User: The target is CutA, a divalent-cation tolerance protein, and the binder is a nanobody.

Target sequence: MLSSYVVILTTTPSRDVSLKIARELVERKLVACVNIIPGVYSVYTWKGKVEEAQEELLIMKTKRELIKEVIKLVKELHPYEVPEIISLNISEGYEEYLKWIDEVVTIRR

Starting nanobody: EVQLVESGGGLVKPGGSLRLSCAASGFTMSKYHMFWFRQAPGKEREFVSAIYRGGITNYADSVKGRFTISRDNAKNSLYLQMNSLRAEDTAVYYCVTWLPGFRSVDEYWGQGTLVTVSS

Modelled complex:
């Protein structure tokens, strides 16, 4: 079951990148809130080799209608060649918090 | 080979203007983020300005309204227009790029150009 509310995840190499992305998204009313979580250690395969990176995780809360605009802006600001930008559906939540998301984001801008 | 060569530094009086240039080779500047950083004597390197590959710009609070970052893709060159210069703007200015990996960036720095703001 898909709701109208989503979280979007991305990882970044530094706090400066995290803050730039978060502030731009909130200021443009594309997301209601961004959590920035330091201390992420990433392990992945790239071109046949296991690699590691230290990163930060951004958790963005917004509406489904804004996913493509969020991805576009994050891609423009992100330094990685192929940044992780994925969305997860919010199946349910505290209704007053979800209503607040409706109030603070702007669709069709 | 990636190379960044800054120019345009010099001595200028407070309130004056200066335009810094950075010629890039070994990569296409428009595809990547470009930055200006500076380092004053006895201080750590600090961020000055960025122009992201999508064209969005960013500035340190200390230079907002006085400095303008731009680039000329045809000349593969980055610029920093510095107006209303102050003594605290005295520093070596560096042109910087991040060339991306999958979940990493490689930083490349120019040799720097000295800006001295003095009476």

What does the binding site look like?

Advisor: It spans helix residues such as K20, E76 and L77, a loop running from H78 through P79 and Y80 to E84, and strands carrying T11, Y44, W46 and E55. The nanobody's CDR1 meets the start of that loop, CDR2 lies against the helices, and CDR3 reaches across the loop to the strands.

All structures and binding outcomes here come from computation, not measurement. Numbering is sequential along each chain, without an antibody scheme.

User: Is the H33N variant predicted to bind more strongly or more weakly than the start?

Advisor: More weakly, so the start remains the reference, the design to beat. In CDR1, H33 hydrogen-bonds to the backbone of target L77 and H78 and rests against H78 and P79. Asparagine yields no reliable pose, perhaps because a small polar side chain covers the proline poorly.

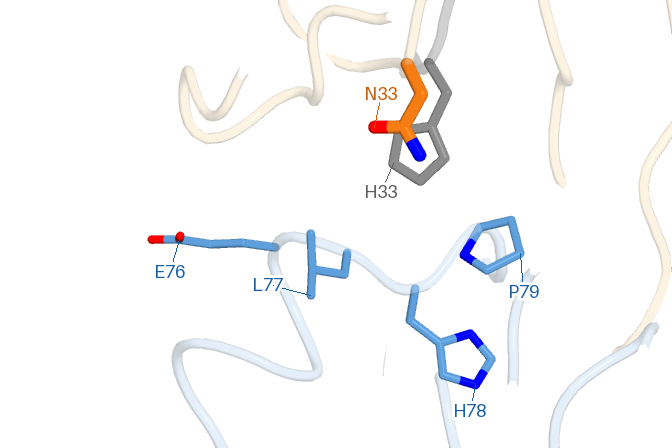
H33N beside target L77, H78 and P79, with the old side chain gray, the new one orange and target residues blue. Throughout, dashed lines are the polar contacts of just the one model drawn; the text goes by what most predictions agree on, which may be fewer bonds.

User: Does R103K raise, lower or preserve predicted binding?

Advisor: It raises it, and this variant becomes the reference. Like arginine, lysine at this CDR3 position forms salt bridges with target E55 and E84, hydrogen-bonds to T11 and lies against Y44 and Y80. It adds contact with target S42 and a backbone hydrogen bond to Y80, suggesting that the compact charged group fits better.

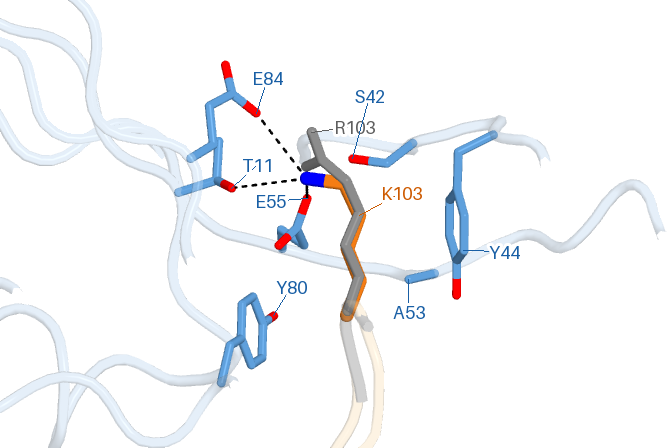
R103K among target T11, S42, Y44, E55, Y80 and E84.

User: Is P100I expected to outperform the reference?

Advisor: No, it is expected to fall far short. P100 in CDR3 sits against target Y80 and E81, whereas the isoleucine variant cannot be placed with confidence. Proline restricts the backbone and may hold CDR3 in a suitable shape.

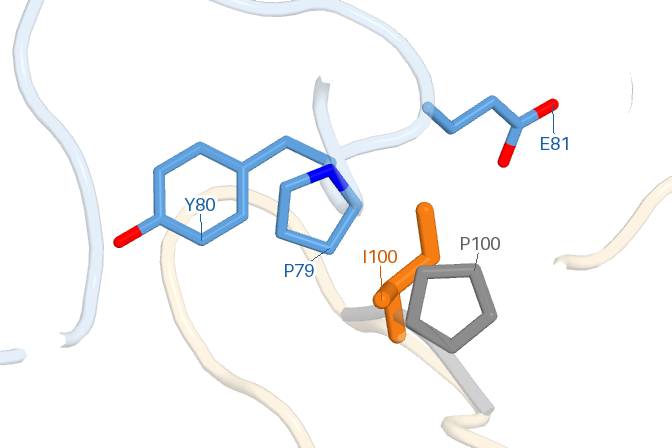
P100I near target P79, Y80 and E81.

User: Which describes K103Y, a stronger predicted binder or a weaker one?

Advisor: A much weaker one, with no dependable pose. Tyrosine is bulky and neutral, so it cannot replace lysine's salt bridges to target E55 and E84 and may also crowd the pocket. K103 stays.

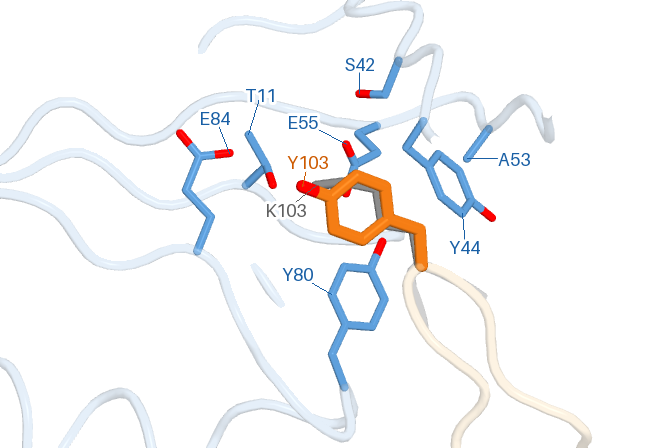
K103Y among target Y44, E55, Y80 and E84.

User: What does T57N do to modelled binding?

Advisor: It roughly preserves it. T57 in CDR2 only grazes target K20, and asparagine finds no lasting partner, so little appears to be at stake. The reference keeps threonine.

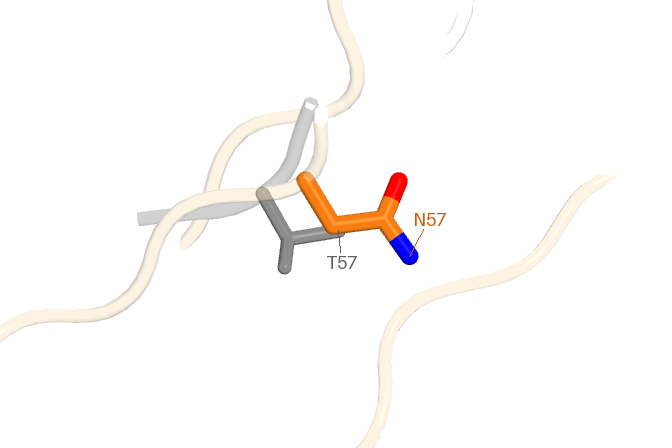
T57N, with no target residue close enough to be drawn.

User: Does H33I beat the reference in the predictions?

Advisor: Yes, and it is carried forward. Isoleucine gives up the hydrogen bonds to target L77 and H78 but stays against P79. Elsewhere, binder R53 gains a hydrogen bond to the target's P79 backbone, and binder V105 meets target Y80. Since asparagine fares worse, nonpolar packing seems to matter more here than hydrogen bonding.

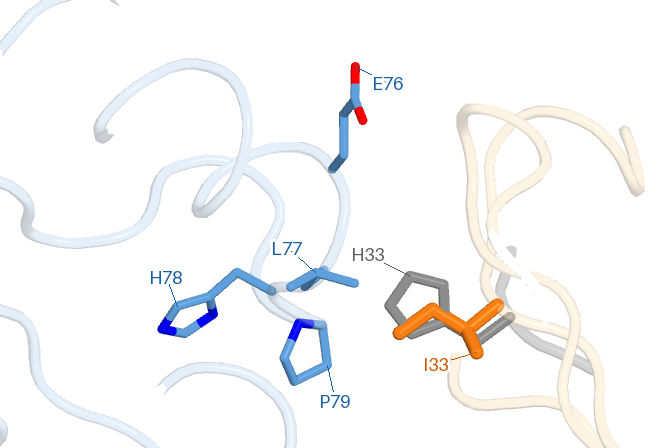
H33I beside target L77, H78 and P79.

User: Is W98F modelled as a stronger binder or a weaker one?

Advisor: A far weaker one. W98 in CDR3 spans target V17 and P79, while phenylalanine holds no steady contact, probably because its smaller ring cannot bridge the gap. Binder I56 also loses target L77, and new contacts elsewhere with target E76 and V82 do not compensate.

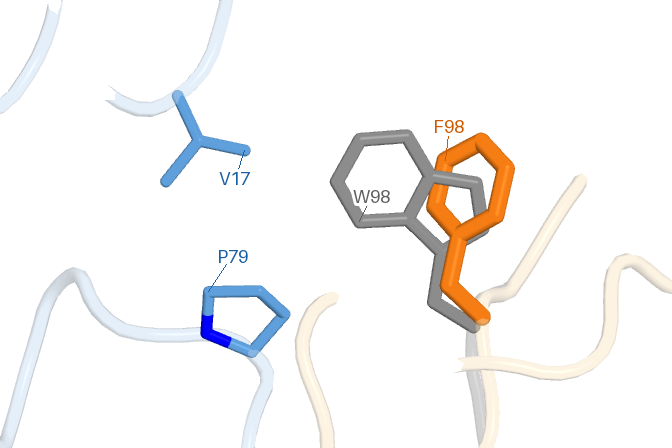
W98F near target V17 and P79.

User: Do R53K, I56L, G101Y and V105I together raise, lower or preserve predicted binding?

Advisor: They raise it, and all four enter the reference. In CDR2, R53 hydrogen-bonds to the backbone of target H78 and P79, whereas K53 reaches that of K75, H78 and Y80 and touches E76. Lysine's ammonium group is well suited to a cluster of carbonyls. Position 56 shifts from target L77 to E76, adding a backbone hydrogen bond.

In CDR3, Y101 lies against target W46 where glycine has no steady contact, and I105 adds target P13 to valine's P79 and Y80. Because the edits arrive together, none can be credited alone.

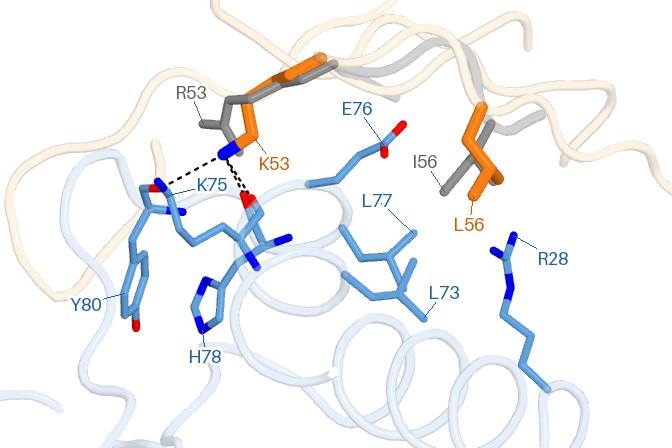
R53K and I56L near target K75, E76, L77, H78 and Y80.

User: Is Y52L predicted to improve on this reference?

Advisor: No, it underperforms badly. The Y52 ring in CDR2 covers target K20, E76 and L77, and with leucine no convincing pose emerges. A branched aliphatic side chain may be the wrong shape for this helical surface.

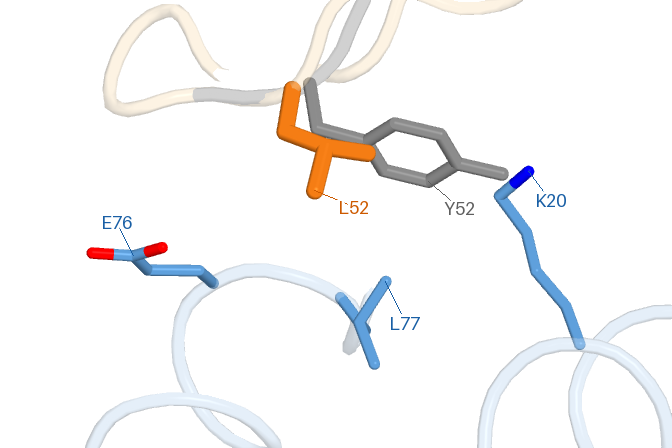
Y52L beside target K20, E76 and L77.

User: Should G54R be expected to bind more strongly or more weakly?

Advisor: Neither; predicted binding is about equal, and glycine stays. G54 in CDR2 makes a backbone hydrogen bond to target E76. Arginine instead leans on E76 but brings its charge near target K72, while binder Y101 picks up target E51. The gains and costs may cancel.

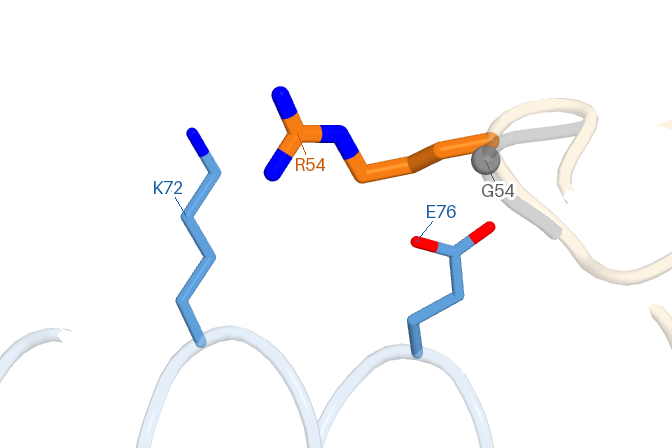
G54R near target K72 and E76.

User: How does K103I affect computed binding?

Advisor: It lowers it sharply. Isoleucine keeps contact with target Y44 and Y80 and adds A53, but the salt bridges to E55 and E84 vanish. Taken with arginine, lysine and tyrosine, this suggests that the pocket needs a positive charge.

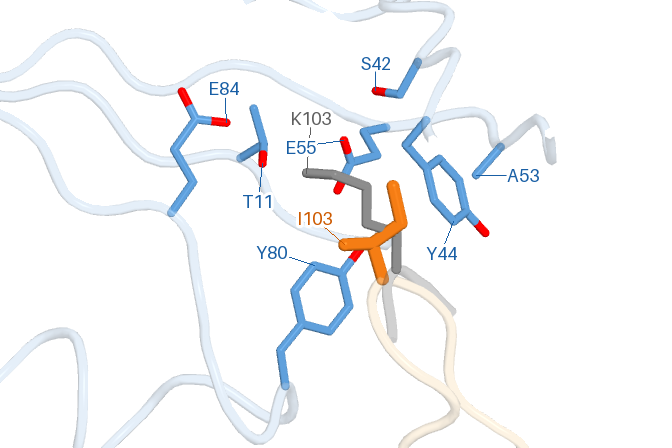
K103I among target Y44, A53, E55, Y80 and E84.

User: Does K53P come out ahead in the predictions?

Advisor: No, far behind. Proline cannot donate lysine's hydrogen bonds to the target backbone and only brushes target E76. Binder G54 and G55 lose their bonds to E76 too, hinting at a distorted CDR2 turn. CDR3 gains contacts with target E81 and V82, but its I105 loses target Y80.

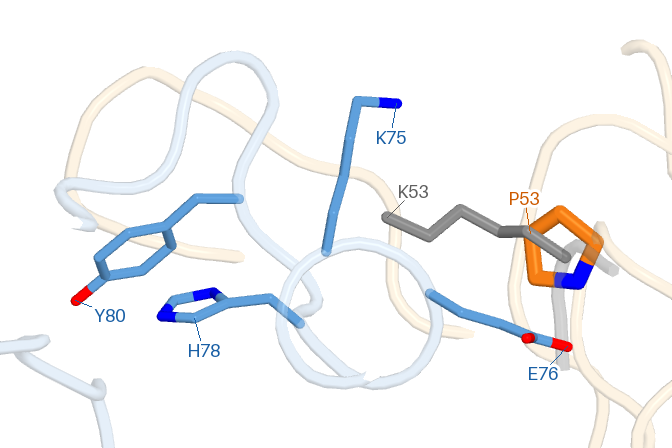
K53P near target K75, E76, H78 and Y80.

User: Is Y52W a stronger or a weaker predicted binder?

Advisor: A much weaker one. Tryptophan still meets target K20 and L77 but loses E76, and binder G54, G55 and L56 all lose their backbone hydrogen bonds to that glutamate. The larger ring may push the turn away, so being aromatic seems insufficient.

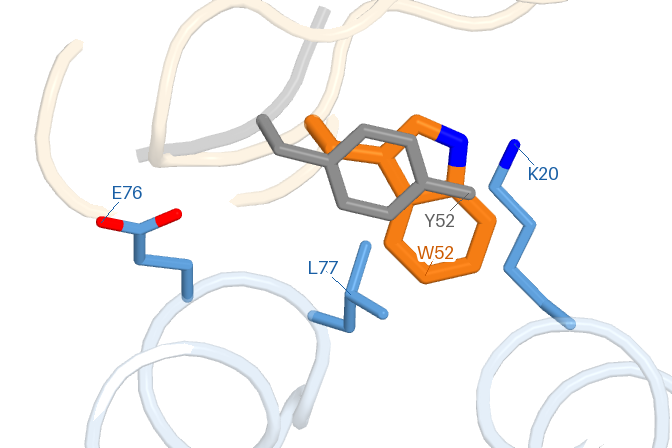
Y52W beside target K20, E76 and L77.

User: Does combining I33W, L56Q, F102I and I105M raise, lower or preserve modelled binding?

Advisor: It lowers it greatly. In the reference, I33 touches target P79, L56 target E76, F102 target Y44 and W46, and I105 target P13, P79 and Y80. The variant has no trustworthy pose. Tryptophan might overfill position 33, but any of the edits could be responsible.

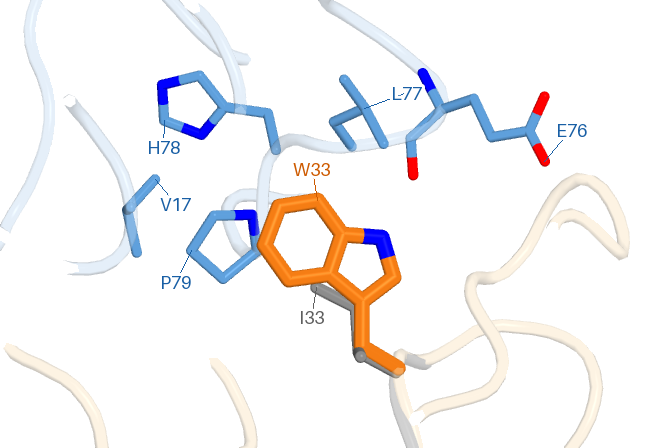
I33W near target V17, L77, H78 and P79, with the variant laid onto the earlier design's pose.

User: Is a variant with G55D, F102Y, S104F and I105V expected to outperform the reference?

Advisor: No, it is predicted to do far worse, and its placement is uncertain. G55D puts an acid where the binder's backbone bonds to target E76, and S104F adds bulk where serine just skims target Y80. F102Y adds a hydroxyl near target Y44 and W46, while I105V shortens a nonpolar contact. Repulsion or crowding is plausible, but the effects cannot be separated.

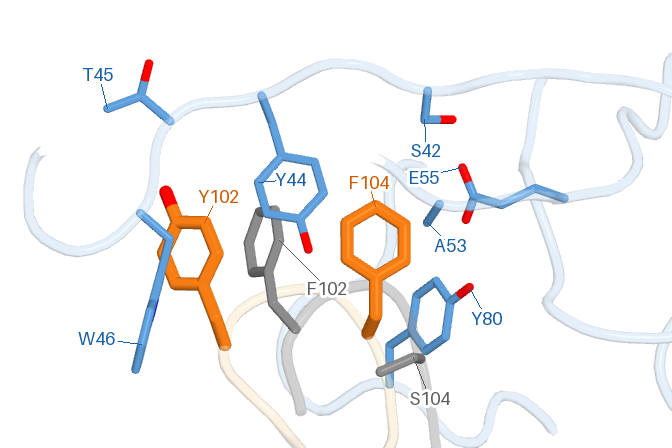
F102Y and S104F near target Y44, W46 and Y80.

User: Do K53Y and P100L together give a stronger or a weaker modelled binder?

Advisor: A far weaker one, without a settled pose. The pair removes both the lysine that bonds to the target backbone and the proline against target Y80 and E81. Each position also fares badly with a different single edit, so either could contribute.

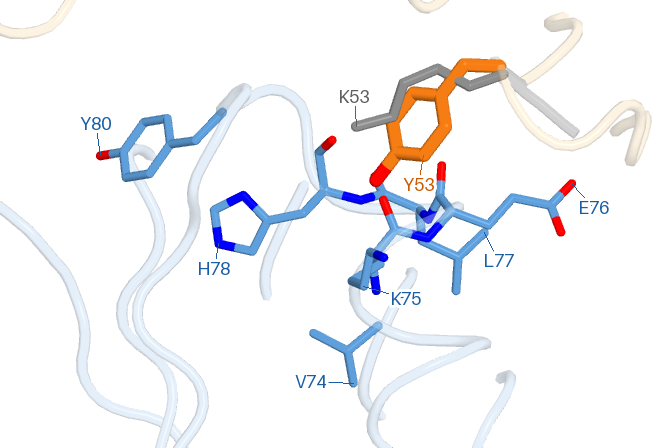
K53Y near target K75, E76, H78 and Y80, with the variant laid onto the earlier design's pose.

User: What do F102G and D106T do to predicted binding?

Advisor: They raise it, and both CDR3 edits join the reference. Glycine gives up most of phenylalanine's contact with target Y44 and W46, while binder K103 gains a backbone hydrogen bond to Y44. Position 106 has no stable target contact before or after. Glycine may let the loop settle closer, or losing a negative charge may help near an acidic site; neither edit is tested alone.

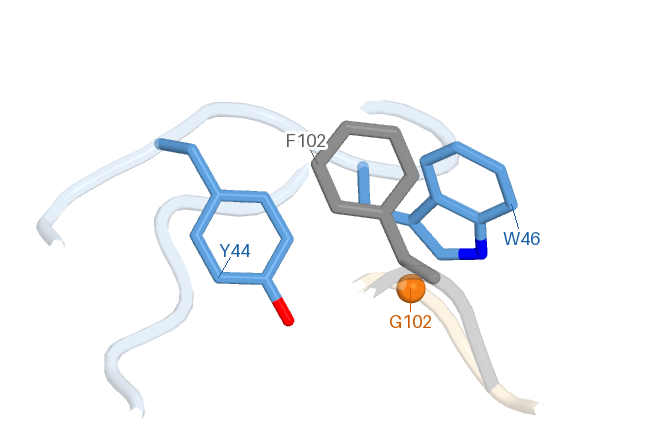
F102G beside target Y44 and W46.

User: Is N58W predicted to outperform the reference?

Advisor: No, it is on par, so asparagine stays. N58 in CDR2 touches and hydrogen-bonds to target K20. Tryptophan exchanges that bond for wider contact across target K20 and E24, apparently an even trade.

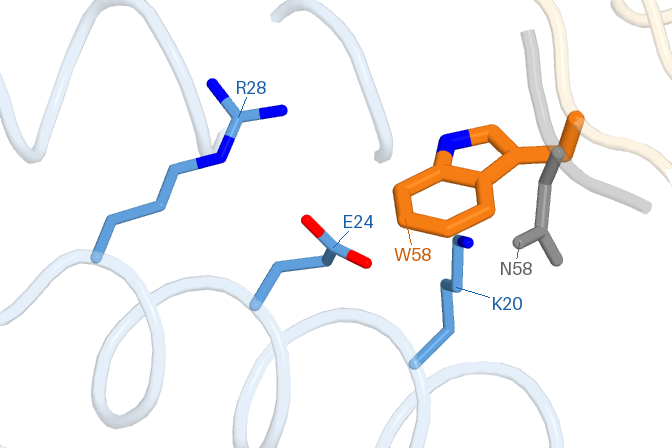
N58W near target K20, E24 and R28.

User: Is Y32D computed to bind more strongly or more weakly?

Advisor: Neither; it is about equivalent and is not kept. Y32 in CDR1 hardly reaches target E81, and aspartate makes no persistent contact. Binder N58 also loses its hold on target K20, which suggests that contact is dispensable.

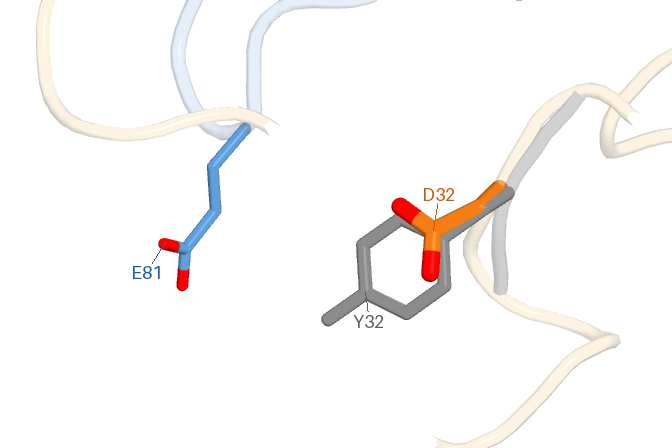
Y32D near target E81.

User: Which design is best overall?

Advisor: The one carrying H33I, R53K, I56L, G101Y, F102G, R103K, V105I and D106T. It is predicted to bind far better than the start, with a confidently modelled interface.

Final nanobody: EVQLVESGGGLVKPGGSLRLSCAASGFTMSKYIMFWFRQAPGKEREFVSAIYKGGLTNYADSVKGRFTISRDNAKNSLYLQMNSLRAEDTAVYYCVTWLPYGKSITEYWGQGTLVTVSS

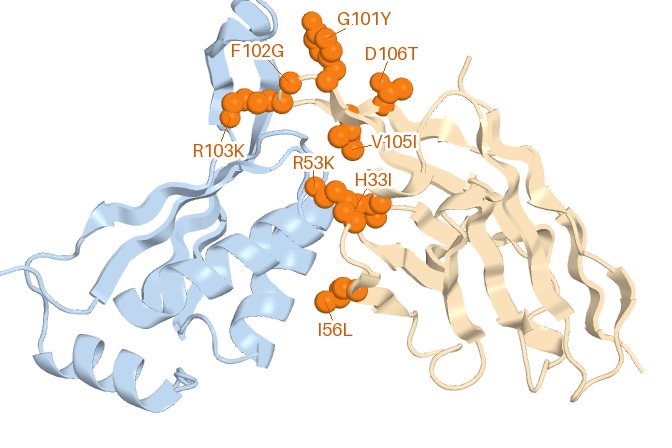
The whole final complex, with the target pale blue, the binder pale orange and side chains that differ from the start as orange spheres.

User: What does this target want from a binder?

Advisor: The predictions favor a positive charge at binder position 103, preferably lysine, facing target E55 and E84. They also favor a long hydrogen-bond donor at 53 for the target backbone around H78, with Y52 beside a turn whose backbone at 54 to 56 engages target E76.

Around target P79 and Y80 they favor well-fitted nonpolar side chains: I33, W98, P100 and I105. Binder Y101 adds contact with target W46 and E51, though it, like K53, L56, G102, I105 and T106, enters the design only as part of a group. Binder positions 32, 54, 57 and 58 tolerate the edits tried, without benefit.

The predictions argue against a neutral residue at 103, proline at 53, asparagine at 33, a smaller ring at 98, leucine or tryptophan at 52, and replacing P100.